# Recognition of a helical face of flavodoxin by a minibinder

The surface this binder covers on bacterial flavodoxin centres on a helix near the C-terminus, flanked by two loops, and mixes charged and polar side chains with nonpolar ones. The 89-residue binder meets it mainly through its third and fourth helices.

Target: MKLSIVYHSESGNTEKAAEIIVNAIEQMDGIEVKAMNINNIDENFINESEAVIFGSPTYCGTCSWQMKKFLDTSGTLKLDGKLGGVVITENFIGGGADFAEITLMGCLLVRGMMVYSGGVKQVPTHFGAVLIKDGDEYQINKTKIFAQKFAKRALELFN

Starting binder: DNRPITPQQRQALRDLFVRLRQYANEDLKGDPDKQARSLAAIDELERQVFAVVDQPGWLNKVYNASLKFVQKFDDDELDMIYTTLDGLH

Structure prediction before any mutation:
Amino acid sequence: MKLSIVYHSESGNTEKAAEIIVNAIEQMDGIEVKAMNINNIDENFINESEAVIFGSPTYCGTCSWQMKKFLDTSGTLKLDGKLGGVVITENFIGGGADFAEITLMGCLLVRGMMVYSGGVKQVPTHFGAVLIKDGDEYQINKTKIFAQKFAKRALELFN
Amino acid sequence: DNRPITPQQRQALRDLFVRLRQYANEDLKGDPDKQARSLAAIDELERQVFAVVDQPGWLNKVYNASLKFVQKFDDDELDMIYTTLDGLH
């Protein structure tokens, strides 16, 4: 099964979050995982993926306008019926990460994706993974667990 | 964080493996193949965890060891593991 991480990153924080997710999922059997910046996507890999995680920084209270534009203008991507998840970075606690997560999840739902939040068992992630800047050790460990829970749910649904 | 493991944290890890084995023996007895795989995974995870608890950065190393086992445990076992690790912060 293929799993894509599609992210927007300017300062590198969201790119680092995507790397954490890739490293966690690469330890699992039966998944081929690839992270991609929105400015350099592998459309075939995304279309062949059963699951996609979208990543964005928090800018001005929500997701980046670049990630939103990508979702508005990427109608050729085959997202309908796939599992979707989100990862958000922010510079400061309370900077709007929840609004960014909800905005992206709404976009994914409109595209016909099922959305998985990581749930409340094990370590609750509520809407998805959030890291402040690079993330402290606790946020990094929660992000790893979110990544594997998301990938495990995808295997349960599509394997 | 390079603070060494406390006796309370070490005991929480010992208690985790007691609870995991109790679960495998009681709740998985109706599925002997799953029970056997679970007990083997519990043994291996315990070996890996206690191999690193006295090293600098032990908590991250314990997390990383546990991540290798995500496909070896059911959701109830993973809940016990990660709830315990969350409580070690």

Every structure and outcome here comes from computation, not from an assay. Each step makes substitutions in the template, the best binder so far, and is judged against it.

## Step 1: K68L

Relative to the template, K68L is predicted to bind far worse. Lys68, in helix 3, only grazes the target's Gln27, yet with leucine no reliable complex is modelled. So marginal a contact does not explain the loss. The template stays.

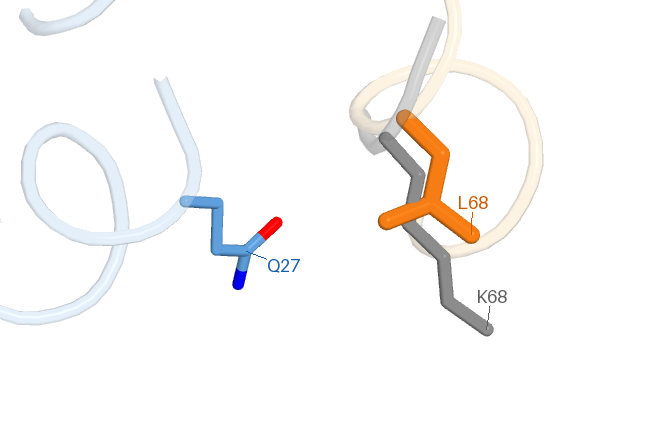
K68L beside the target's Gln27, with the old side chain gray, the new one orange and target residues blue. Dashes in these pictures mark polar contacts in a single prediction; the discussion ignores those that don't recur across predictions.

## Step 2: N60R and K68Q

The predicted affinity of the N60R/K68Q variant decreases. Asn60, in helix 3, hydrogen-bonds to the target's Glu137 and Asn141. Arginine forms a salt bridge with Glu137 but gives up the bond to Asn141, while Gln68 still just brushes Gln27. The two effects cannot be separated, and neither substitution is kept.

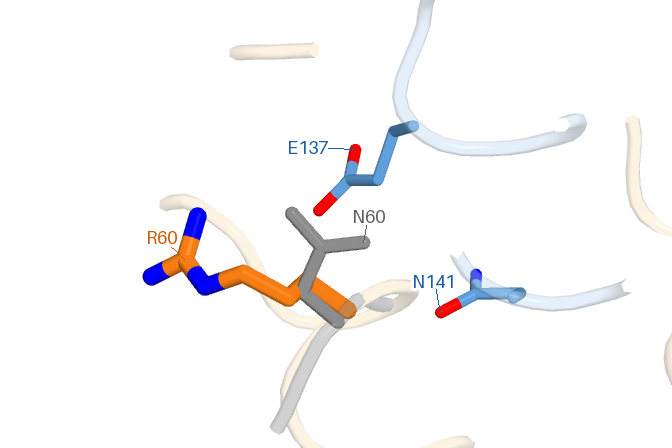
N60R with the target's Glu137 and Asn141.

## Step 3: N64D

The modelled interaction between the target and the N64D variant benefits. Asn64, in helix 3, hydrogen-bonds to the target's Lys144, and aspartate turns this into a salt bridge. The side chains are nearly identical in shape, so the gain probably comes from adding a complementary charge where the geometry already fits. This variant becomes the template.

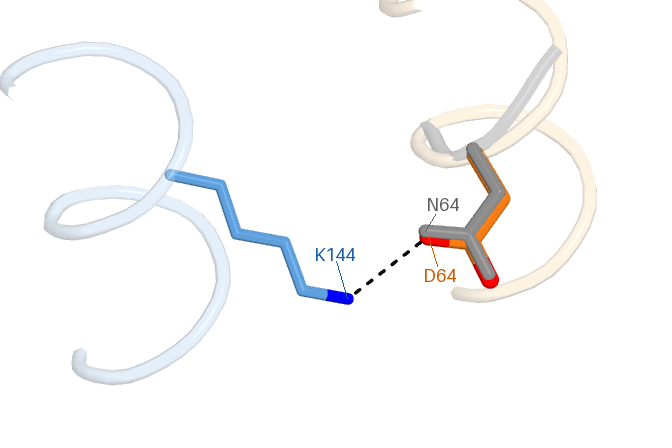
N64D with the target's Lys144.

## Step 4: Y63T and L78Q

Computed binding strength for Y63T/L78Q is far below the template's. Tyr63, in helix 3, rests against the target's Asn141 and Ile145, and Leu78, in helix 4, against Gln122. The variant has no dependable placement on the target. Shrinking one packing residue and making the other polar plausibly removes buried surface, though either could be responsible. Both are discarded.

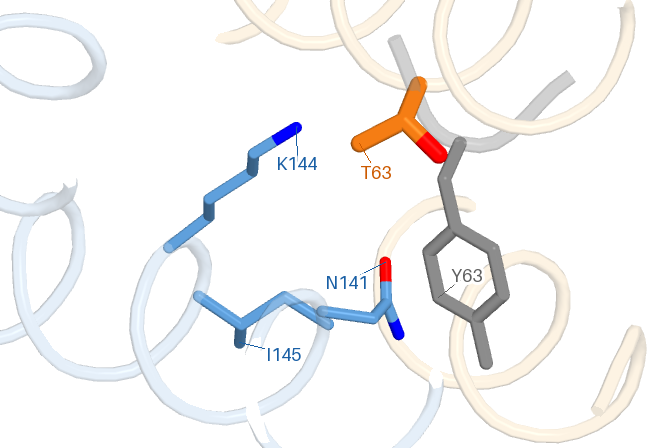
Y63T with the target's Asn141, Lys144 and Ile145.

## Step 5: N60E

N60E is expected to bind worse than the template. Glutamate reaches the target's Lys144 for a salt bridge, but loses asparagine's two hydrogen bonds and puts negative charge beside Glu137. The binder's Asp1 also loses its backbone bond to Glu137, while its Asp75 gains a salt bridge with Arg153. The new ion pairs apparently fail to cover these costs, and Asn60 stays.

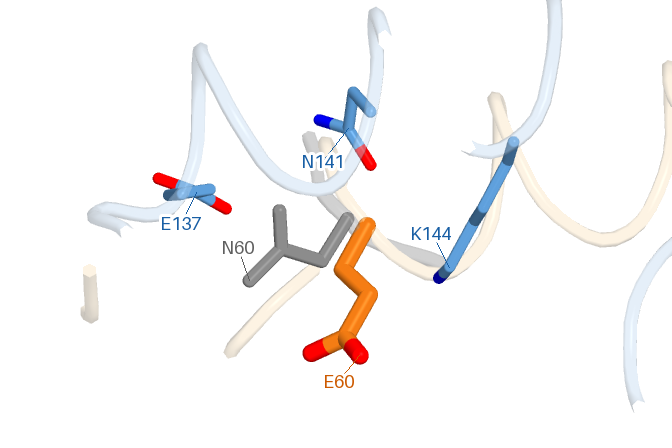
N60E among the target's Glu137, Asn141 and Lys144.

## Step 6: N60D and F73H

Predicted affinity falls sharply for N60D/F73H. Asp60 keeps the hydrogen bond to the target's Asn141, but confronts Glu137 with a like charge. In the loop after helix 3, Phe73 bonds through its backbone to the target's Lys152, which histidine scarcely reaches. The binder's Leu78 now lies against that lysine. Repulsion and the lost bond may both contribute, and the pair is dropped.

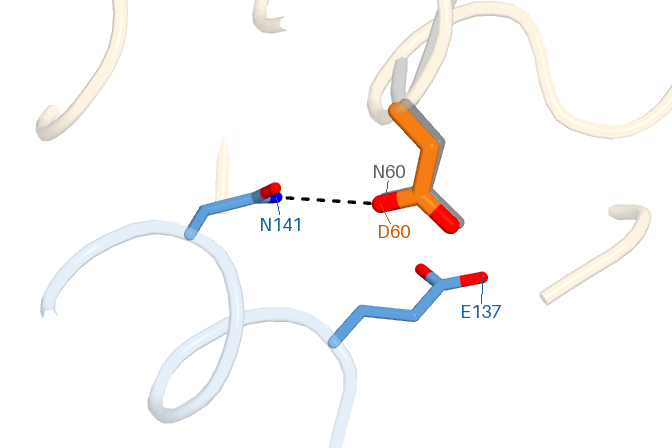
N60D with the target's Glu137 and Asn141.

## Step 7: T83Y

The modelled interaction suffers badly with T83Y. Thr83, in helix 4, makes only glancing contact with the target's Gln122, and tyrosine leaves no credible bound arrangement. The ring may be too bulky here, although the contacts cannot establish this. Threonine is retained.

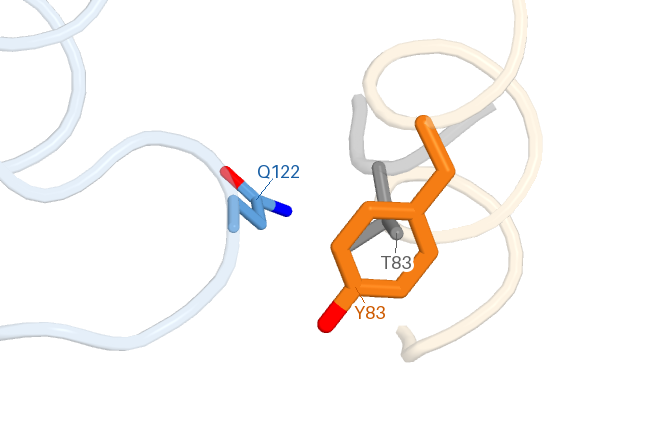
T83Y near the target's Gln122.

## Step 8: Q71N

Binding strength for Q71N is computed to be much lower than for the template. Gln71, in helix 3, lies against the target's Met28 and Asp29 and hydrogen-bonds to the Asp29 backbone. Asparagine keeps the packing and still bonds to Asp29, but no longer to its backbone.

Other contacts shift too. The binder's Tyr82 trades packing on Gln122 for a bond to Gln148, Asp1 releases Glu137, and Leu78 and Asp86 pick up the target's Lys152 and Val123, respectively. An amide one methylene shorter seems to reseat the binder. Gln71 stays.

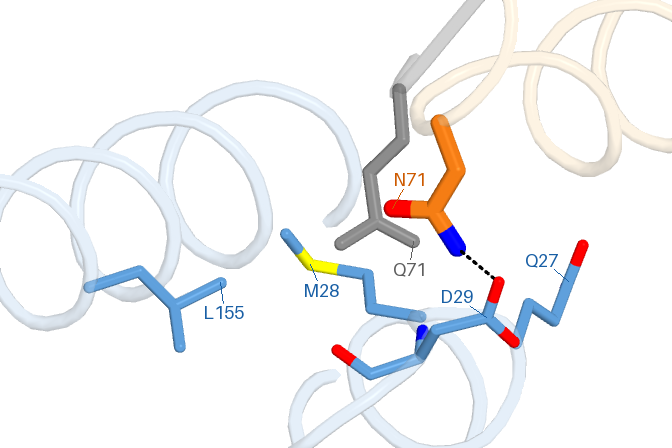
Q71N with the target's Gln27, Met28, Asp29 and Leu155.

## Step 9: A65V and F73L

Relative to the template, A65V/F73L is predicted to bind better. Position 65, in helix 3, has no lasting target contact with either side chain. Leu73 preserves the backbone hydrogen bond to the target's Lys152, and the binder's Val70 adds a second. The end of helix 3 may settle more favorably around this lysine, but neither substitution can be credited alone. Both join N64D in the template.

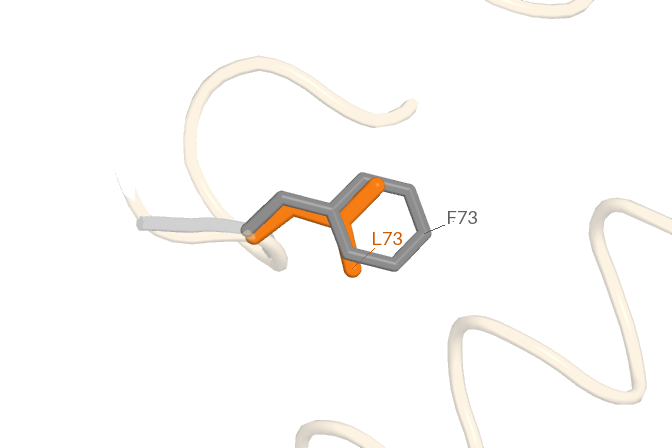
F73L, with no target residue near enough to be drawn.

## Step 10: Q71L and Y82W

The expected affinity of Q71L/Y82W drops steeply. Leu71 nestles against the target's Met28, Lys152 and Leu155, but has no amide to bond to the Asp29 backbone. In helix 4, Trp82 keeps tyrosine's contacts with the target's Gln122 and Ile145 and adds Val123.

Meanwhile the binder's Val70 leaves Met28 and its Leu78 leaves Gln122, although Asp75 gains a backbone bond to Gln122. Losing the Asp29 bond is a plausible cause, as in step 8, but tryptophan may share the blame. Neither is kept.

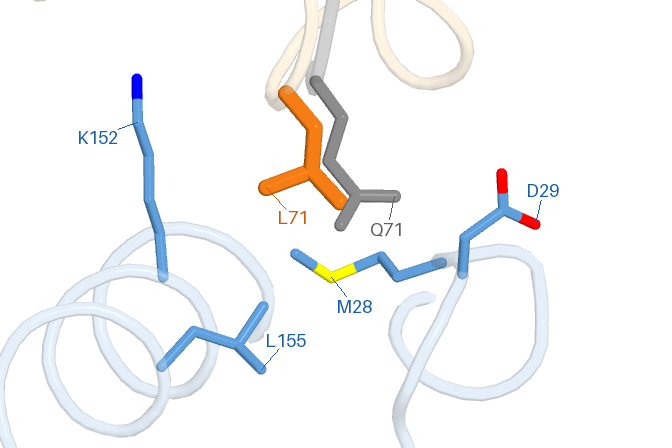
Q71L with the target's Met28, Asp29, Lys152 and Leu155.

## Step 11: D86E

The predicted interaction is essentially unaffected by D86E. Both acids, late in helix 4, lie against the target's Tyr138 and hydrogen-bond to it. This edge of the interface seems to have room for the extra methylene. The template keeps aspartate.

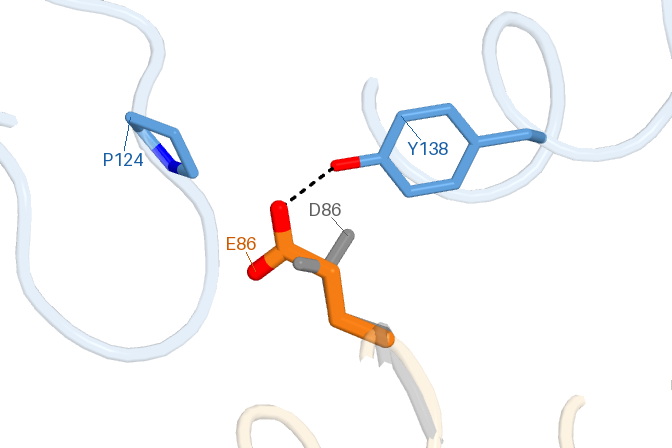
D86E with the target's Pro124 and Tyr138.

## Step 12: Y63M

Modelled binding strength for Y63M is lower than for the template. Methionine contacts the same target residues, Asn141 and Ile145, and the binder's Asp75 gains a salt bridge with Arg153. These contacts alone do not explain the decline, but a broad, rigid ring may cover the patch better than a flexible chain. Tyr63 stays.

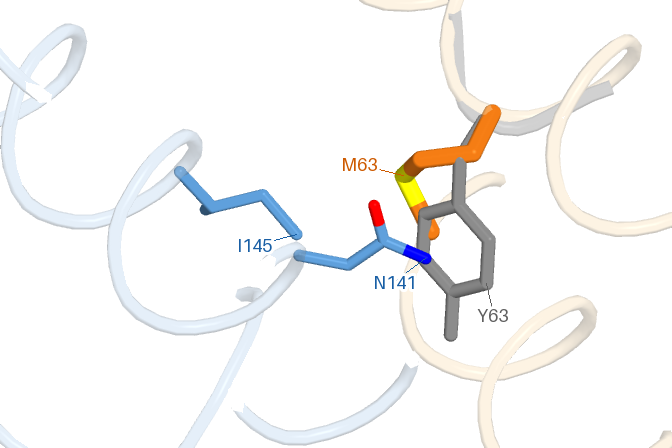
Y63M against the target's Asn141 and Ile145.

## Step 13: N25E

N25E is expected to bind about as well as the template. Neither side chain at this helix 1 position makes persistent contact with the target, which probably explains why the added charge matters little. It is not carried forward.

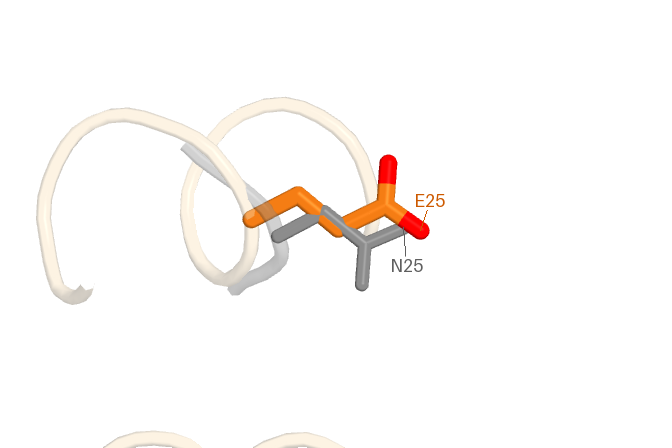
N25E, too far from the target for any of its residues to be drawn.

## Step 14: Q71T and T84A

Computed affinity decreases greatly for Q71T/T84A, and no trustworthy complex emerges. Threonine is probably too short to reproduce Gln71's bond to the target's Asp29 backbone. Thr84, in helix 4, has no stable target contact to lose, though an indirect effect remains possible. The template is unchanged.

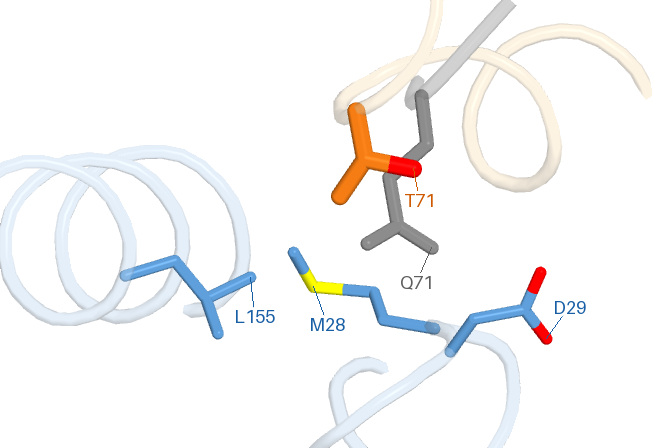
Q71T with the target's Met28, Asp29 and Leu155.

## Step 15: N60H and V70Y

The modelled interaction suffers with N60H/V70Y. His60 touches the target's Glu137 and makes a backbone-mediated bond with it, but loses Asn141. Tyr70 abandons valine's Met28 contact, hydrogen-bonds to the target's Gln122 and spreads across Gln148, Lys149 and Lys152.

The backbone bonds from binder positions 70 and 73 to Lys152 both disappear, as does Asp79's packing against Gln122. The ring may displace more than it contributes, but histidine's share is unknown. Both are dropped.

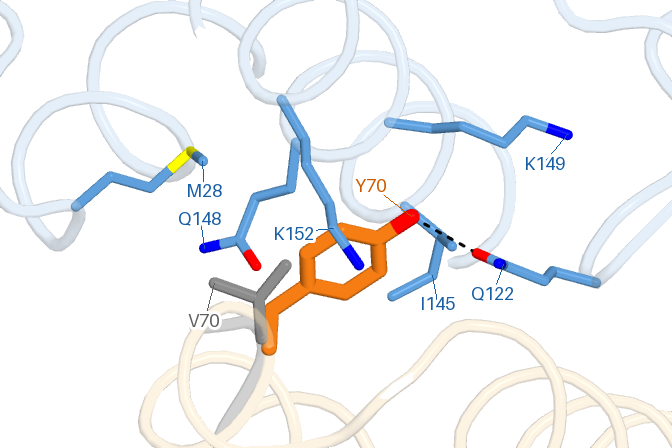
V70Y among the target's Met28, Gln122, Ile145, Gln148, Lys149 and Lys152.

## Step 16: Y63R and D79E

Predicted binding strength for Y63R/D79E is far lower than for the template, with no convincing docked structure. Arginine brings positive charge where Tyr63 covers the target's nonpolar Ile145. Glutamate lengthens Asp79, which in helix 4 hydrogen-bonds to the target's Gln122 backbone. Either could upset the fit, and neither is kept.

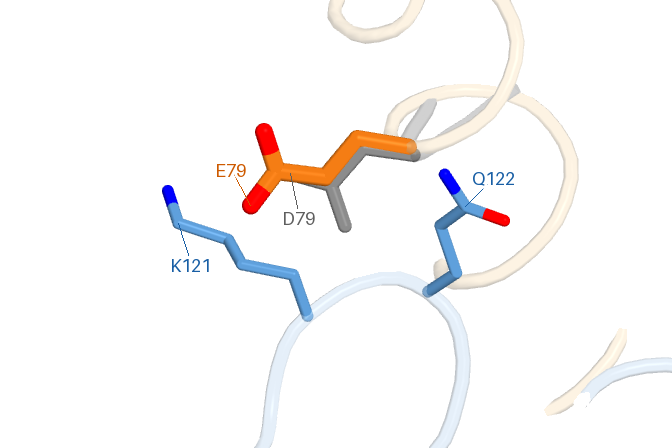
D79E near the target's Lys121 and Gln122, with the variant superimposed on the template's pose.

## The resulting binder

The best design, from step 9, carries N64D, A65V and F73L. It has a confidently modelled interface and is predicted to bind far better than the starting binder.

Final binder: DNRPITPQQRQALRDLFVRLRQYANEDLKGDPDKQARSLAAIDELERQVFAVVDQPGWLNKVYDVSLKFVQKLDDDELDMIYTTLDGLH

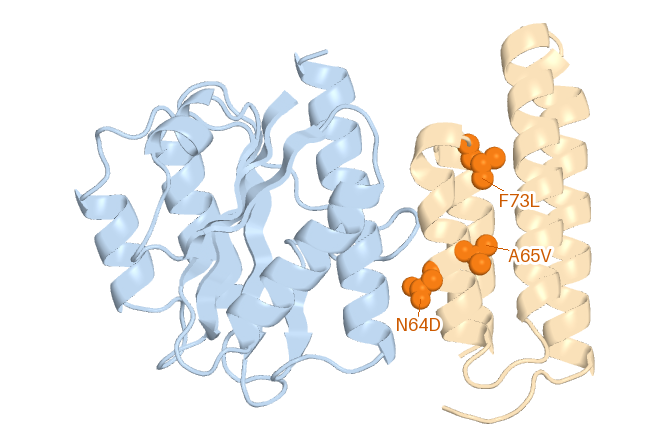
The final complex, with the target pale blue, the binder pale orange and the substituted side chains as orange spheres.

## What this surface asks of a binder

Along helix 3, the predictions favor a neutral amide at position 60 bridging the target's Glu137 and Asn141, an aromatic ring at 63 over Ile145, and aspartate at 64 facing Lys144. Glutamine at 71 appears to have the right reach for the Asp29 backbone. Compact Val70 and Leu73, the latter tested only alongside Val65, accompany two backbone bonds to Lys152.

The binder's Leu67 packs along the target helix, while Asp75 pairs with Lys152. Leu78, Asp79 and Tyr82 gather around the target's Gln122, and either acid at position 86 serves Tyr138. Of these, only position 86 is tested alone.

The predictions disfavor negative charge beside the target's Glu137, shortening Gln71 and removing the ring at 63. They also disfavor leucine at 68 and tyrosine at 83, although the original residues hardly touch the target. New contacts appear most useful when they leave the existing hydrogen bonds in place.